The target was a HigA family addiction module antidote protein from Lactobacillales, possibly a single domain of it. The site was a largely helical surface with nonpolar patches among charged and polar side chains, and the binder was a 64-residue minibinder. All structures and outcomes here were predictions, with no measured affinities behind them.

Target sequence: MLHRENKIKEYHTSSAADLLKEVMDYYDITQKDLAARIGVSQKNISDILNRKRFLTEVLALRIEKIMGISSKLLLALDSNYKLNLAKANINN

Starting binder: DEPWPSIDRRALHKLMVRFYYRFIEDVERFLKDDDSLDPETKALIKQVIKEFEEELKKFEEEEQ

The two are predicted to dock like this:
């Protein structure tokens, strides 16, 4: 009876960090390079990639201007990710 | 400042398409599972899905 819902399937709600990681990996962009181009600290980028913080609108627009990734998509991914986290916390 | 010169748009678009699909699937599942949403909120969410589907079509036209 516990098999359906008690082990949260380890998925698959993507966040902006996941999209950023895939783009950075594909183009060999380091966290240091990204931080320098966007004008934030390397710590800030690391925190975003590890989901310790999420993108602000200003930062998402900077990423779009510099990398071409849709800022609307980035913010939507983060909003959906945070919603799913909140839903998991409410159920506990 | 200037765009990153090594990022070409074709490969970037393919990466973004995968995430558009993931987002759309998640939001459609949310709409199906939550009956407490008022009709106006449901309509706004469906409009967001449509806008993302239209962006997705632009990327997929090259596959035709």
């Amino acid at each position: 009876m516990l098999h359906r819902e008690n082990k949260i399937k380890e998925y698959h709600t993507s966040s902006a960090a996941d999209l950023l990681k895939e783009v950075m990996d594909y183009y060999d962009i380091t966290q240091k390079d990204l931080a320098a181009r966007i004008g934030v600290s390397q710590k800030n980028i690391s925190d975003i990639l590890n989901r310790k913080r999420f993108l602000t609108e200003v930062l998402a627009l900077r990423i779009e201007k510099i990398m071409g990734i849709s800022s609307k998509l980035l913010l939507a991914l983060d909003s959906n990710y945070k919603l799913n986290l909140a839903k998991a916390n409410i159920n506990n | 400042d200037e765009p990153w010169p090594s990022i070409d748009r074709r490969a970037l678009h393919k990466l973004m398409v995968r995430f558009y699909y993931r987002f759309i699937e998640d939001v459609e599942r949310f709409l199906k599972d939550d009956d407490s949403l008022d009709p106006e909120t449901k309509a706004l969410i469906k409009q967001v899905i449509k806008e993302f589907e239209e962006e997705l079509k632009k990327f997929e036209e090259e596959e035709q």

Each candidate carried substitutions in the binder and was compared with the baseline, the best design up to that point.

The first candidate was Pro5Phe, replacing a loop proline that grazed target Arg37. The binder ended up with worse predicted binding. Phe5 reached target Ile29, but binder Trp4 lost its backbone hydrogen bond to target Ile66, and binder Ile7 came off Ile29. The rigid proline may have held the loop in shape for its neighbours.

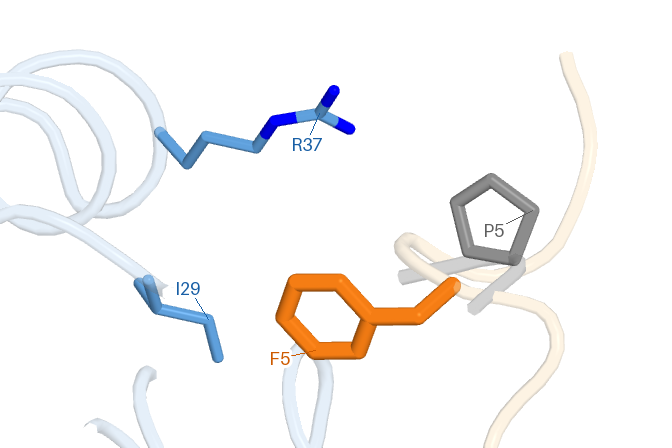
Pro5Phe near target Ile29 and Arg37, with the old side chain gray, the new one orange and target residues blue. Each close-up shows one of several predicted models, with close polar atoms joined by dashes; the text counts only contacts that most of the models share.

Asp8Thr changed a loop residue whose backbone hydrogen-bonded to target Tyr27. The variant was predicted to bind more strongly and became the baseline. Thr8 kept that bond while the binder shifted: its Met16 moved from target Ser70 and Leu73 to Leu19, its Asp38 formed a salt bridge with target Lys87, and its Leu44 met target Asn80. The benefit probably came through this repositioning, since the local contact was unchanged.

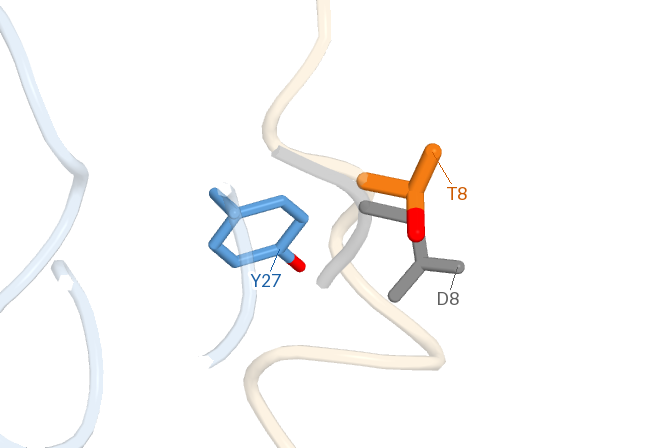
Asp8Thr beside target Tyr27.

Asp26Glu lengthened a first-helix side chain that only brushed target His12 and Ser14. Predicted affinity increased, and the substitution was carried forward. Glu26 hydrogen-bonded to both the backbone and side chain of Ser14, suggesting that the extra methylene brought the carboxylate within reach of this target loop.

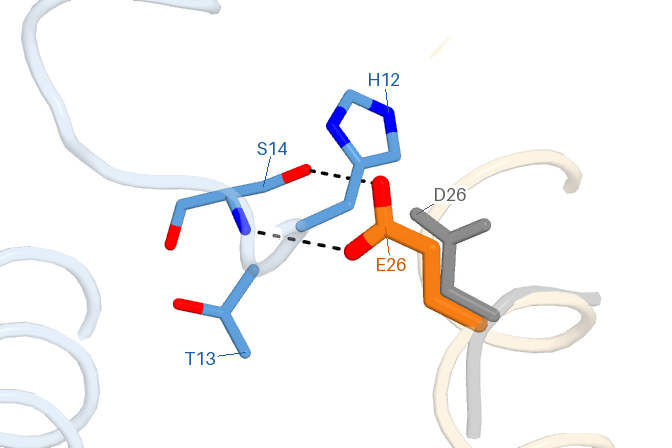
Asp26Glu with target His12, Thr13 and Ser14.

Phe19Gln replaced a first-helix ring that lay against target Ser14, Asp18, Leu19 and Leu77. In the model, the binder stuck far less tightly. Gln19 retained only Leu19, the binder shifted, and its links from Arg9 to target Gly68 and from Asp38 to target Lys87 disappeared. A flexible amide was probably a poor replacement for a broad nonpolar face against these leucines.

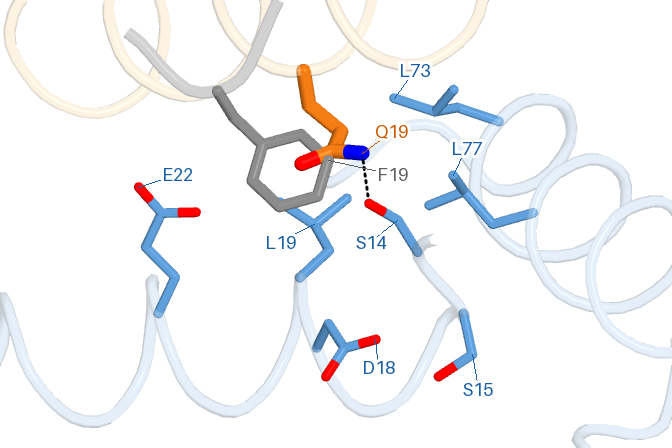
Phe19Gln among target Ser14, Asp18, Leu19 and Leu77.

Asp33Glu altered a first-helix position with no lasting hold on the target. Adding it was expected to make binding little different, so the baseline stood. Glu33 found no steady partner either, and the loss of a backbone hydrogen bond between binder Pro3 and target Arg37 had no evident cost.

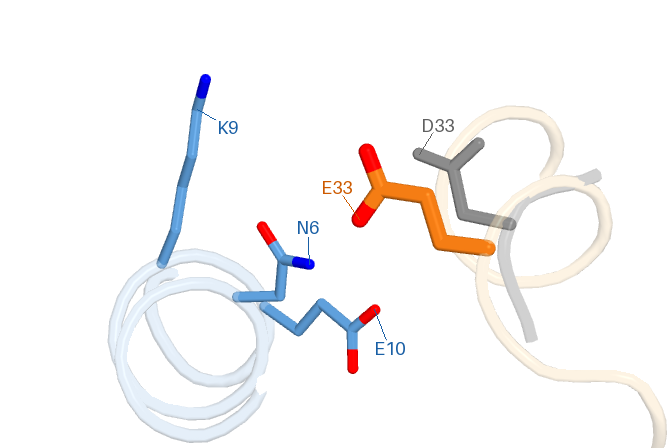
Asp33Glu with target Asn6, Lys9 and Glu10.

Val48Ala trimmed a second-helix residue resting on target Ala76 and Leu77. The binder came out worse in predicted binding. Ala48 touched only Ala76, so the methyl group was probably too short to cover the leucine. A new contact between binder Glu55 and target Leu73 did not compensate.

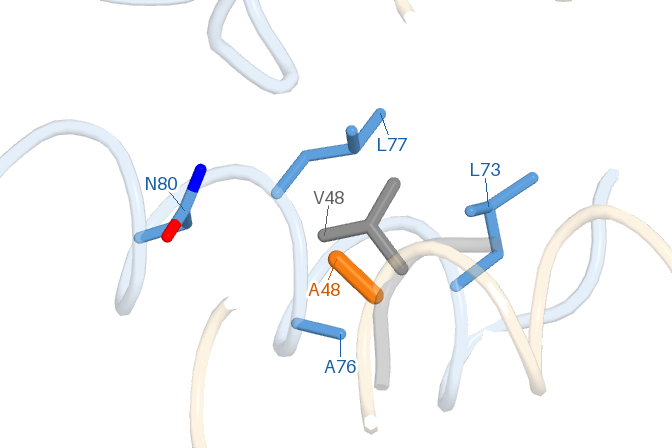
Val48Ala facing target Ala76 and Leu77.

Leu15Phe enlarged a first-helix residue nestled against target Val23 and Tyr26. This variant was computed to bind less strongly than the baseline. Phe15 kept both partners and added target Glu22, but nearby binder residues rearranged: Arg9 lost target Gly68, Ala11 lost Tyr27, and Met16 traded Leu19 for Ile69 and Ser70. The ring may have been too bulky for the helix to sit as before.

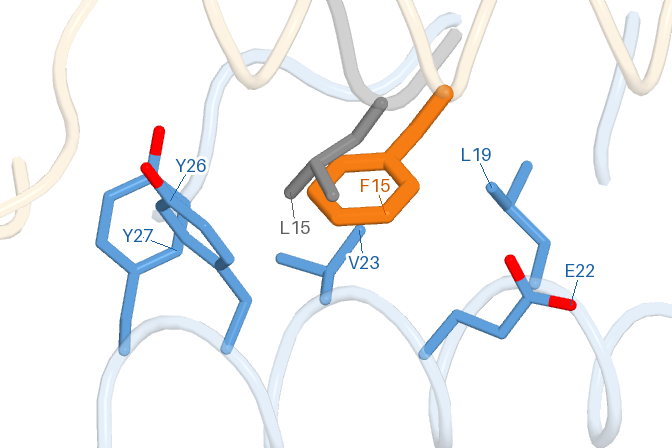
Leu15Phe against target Glu22, Val23 and Tyr26.

Asp33Leu put a nonpolar side chain where the binder's aspartate had no steady partner. Predicted affinity was roughly maintained, and the substitution was not kept. Leu33 did touch target Tyr11, but this contact was apparently too peripheral to matter.

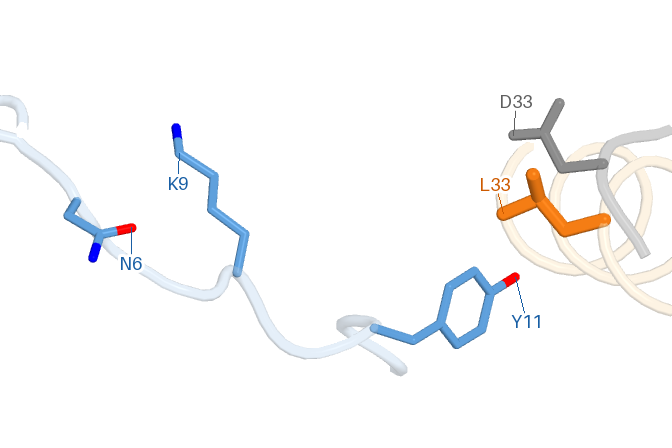
Asp33Leu near target Asn6, Lys9 and Tyr11.

Asp1Ser removed the acidic side chain from the binder's first residue, which made glancing contact with target Lys65 and Ile66. The modelled binder stuck about as tightly as before, leaving the baseline unchanged. Ser1 merely skimmed those residues and target Arg37, consistent with a loosely held terminus.

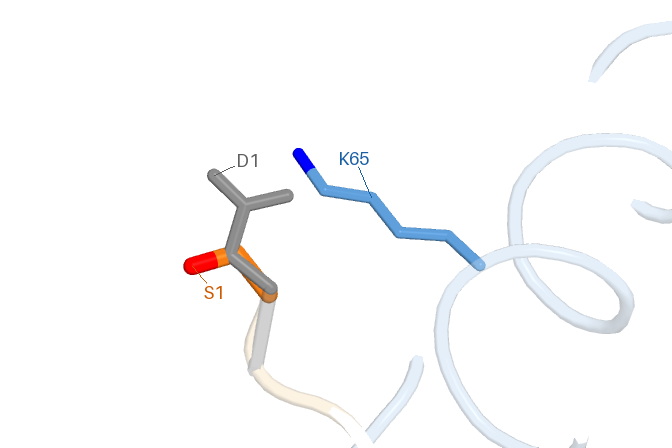
Asp1Ser near target Lys65.

Pro3Tyr and Thr41Ser came together. In the baseline, the backbone of loop residue Pro3 hydrogen-bonded to target Arg37, and Thr41 on the second helix hydrogen-bonded to target Lys87. The pair was predicted to make binding tighter, and both entered the baseline. Each bond survived, and Tyr3 also laid its ring against target Ile66 and Met67. Covering that nonpolar patch was a plausible source of the gain, but neither substitution was tried alone.

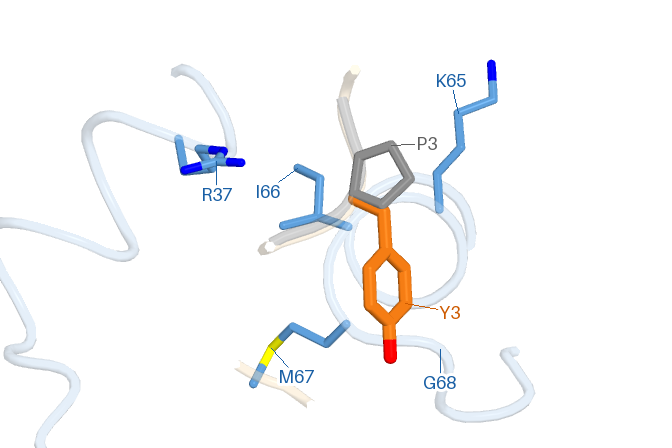
Pro3Tyr with target Arg37, Ile66 and Met67.

Phe19Gln was then applied to this baseline, where the ring still met target Ser14, Asp18, Leu19 and Leu77. The binder ended up with far worse predicted binding. Gln19 touched Leu19 and hydrogen-bonded to target Glu22, but the binder shifted and again lost its links to target Gly68 and Lys87. The new polar bond apparently could not replace the ring's packing.

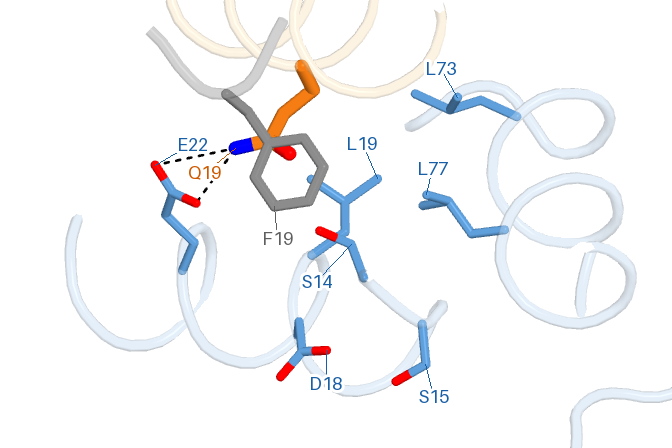
Phe19Gln with target Leu19, Glu22 and Leu77.

Glu2Leu and Glu51Leu replaced a loop glutamate that skimmed target Arg37, Lys65 and Ile66, and a second-helix glutamate lying along target Lys72 and Leu73. The variant was predicted to bind less strongly. Leu2 settled on Ile66 and Leu51 kept the same partners, while binder Tyr3 lost target Met67 and binder Leu12 lost target Val23. Either removing negative charge near basic residues or disturbing the packing could have been responsible, and the two substitutions could not be separated.

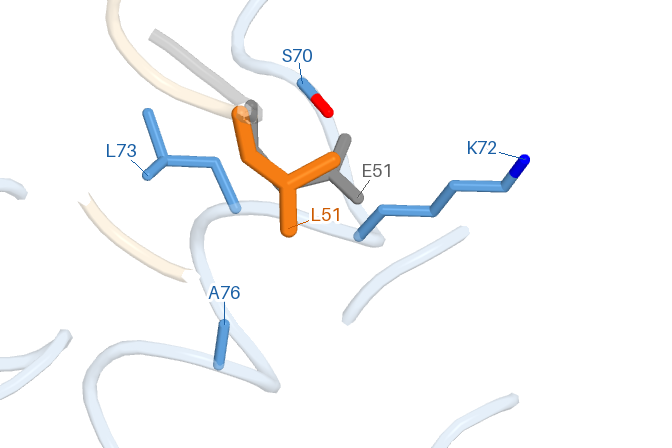
Glu51Leu beside target Lys72 and Leu73.

Pro5Phe was tried with Tyr3 now in place, the proline still only grazing target Arg37. Computed affinity decreased. Phe5 met target Ile66 this time, binder Tyr3 lost target Met67, and the backbone bond from binder Trp4 to Ile66 broke again. That repeated loss supported a role for the proline in shaping the loop.

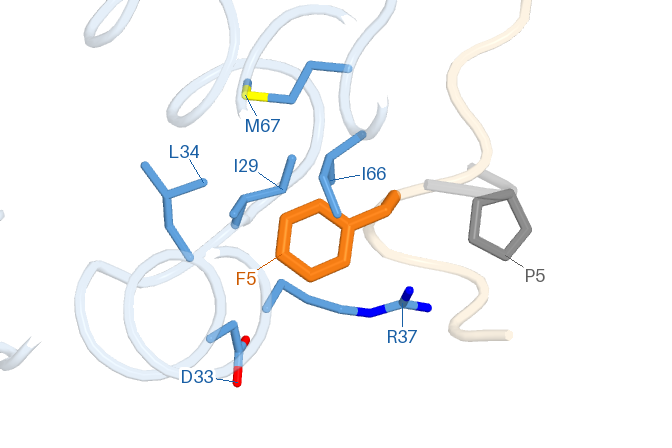
Pro5Phe near target Arg37, Ile66 and Met67, with the old binder laid onto the new pose.

Phe19Tyr added a hydroxyl to the ring that contacted target Ser14, Asp18, Leu19 and Leu77. The binder was predicted to stick less tightly. Tyr19 kept those partners and hydrogen-bonded to target Glu22 and the Asp18 backbone, yet binder Arg9, Met16 and Asp38 lost target Gly68, Leu19 and Lys87, respectively. Keeping the ring probably made the penalty smaller than with glutamine, while accommodating a polar group here seemed to cost contacts elsewhere.

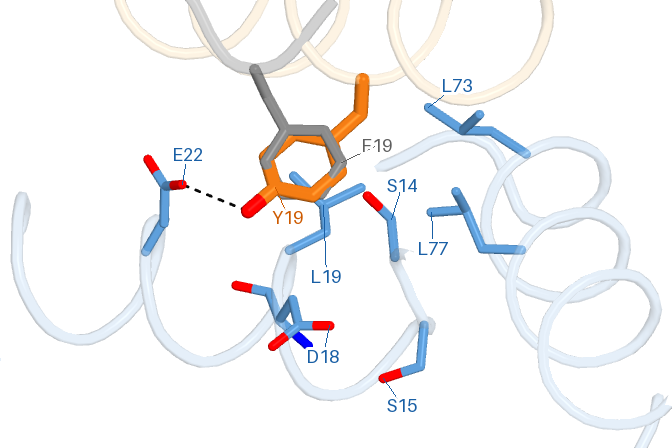
Phe19Tyr among target Asp18, Leu19, Glu22 and Leu77.

Ser6Gly removed the side chain of a loop residue that scarcely reached target Tyr27. It was expected to leave binding about the same and was not adopted. Gly6 remained just as marginal to Tyr27, so the serine probably contributed little.

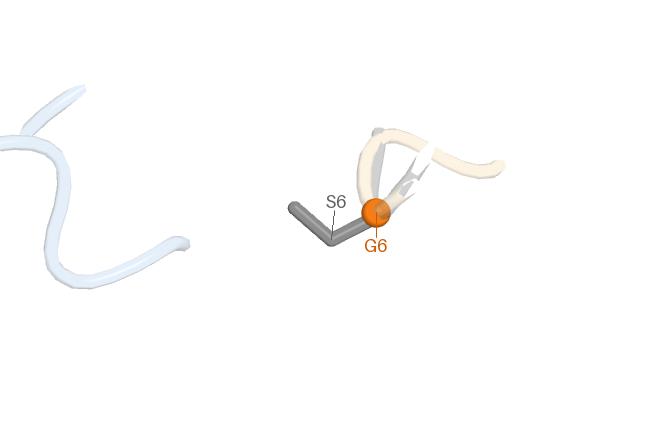
Ser6Gly, with no target residue close enough to be drawn.

Trp4Asp and Phe19Gln were combined. The binder's Trp4 had spread across target Ile29, Asp33, Leu34, Arg37 and Ile66, with a backbone bond to Ile66, while Phe19 covered Ser14, Asp18, Leu19 and Leu77. Predicted binding ended up far worse. The binder could not be placed reliably, so no new contacts could be assigned. Losing both rings plausibly removed much of the nonpolar interface, but Phe19Gln was already very damaging alone, leaving the cost of Trp4Asp unknown.

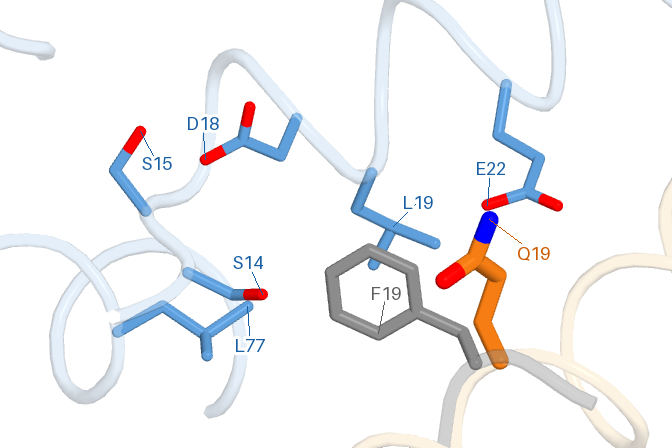
Phe19Gln near target Leu19 and Leu77, with the variant laid onto the earlier design's pose.

The best design overall carried Pro3Tyr, Asp8Thr, Asp26Glu and Thr41Ser. It was predicted to bind far better than the starting binder, and its interface was modelled with confidence.

Final binder: DEYWPSITRRALHKLMVRFYYRFIEEVERFLKDDDSLDPESKALIKQVIKEFEEELKKFEEEEQ

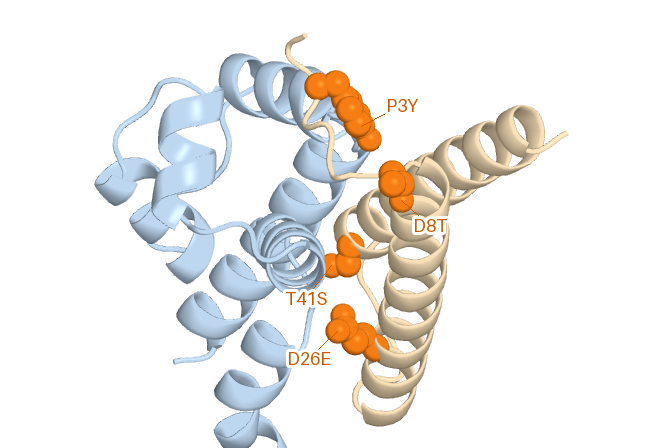
The whole final complex, with the target pale blue, the binder pale orange and side chains that differ from the start as orange spheres.

For this target, the predictions favored closely fitted nonpolar side chains on the binder's helices: phenylalanine at 19 against target Leu19 and Leu77, leucine at 15 against Val23 and Tyr26, and valine at 48 against Ala76 and Leu77. In the opening loop they favored proline at 5 and threonine at 8, with Trp4 and Tyr3 covering the patch around target Ile29, Ile66 and Met67, although neither ring was assessed alone.

Among polar contacts, they favored an acid at binder position 26 long enough to reach target Ser14. The best model also paired binder Arg18 and Arg22 with target Glu22, and binder Asp38 and Ser41 with target Lys87. Binder positions 1, 6 and 33 were indifferent to the substitutions tried. The predictions argued against polar groups at 19, a bulky ring at 5 or 15, a smaller side chain at 48, and replacing the glutamates at 2 and 51 together with leucine. They favored added contacts only where the surrounding interface stayed largely intact.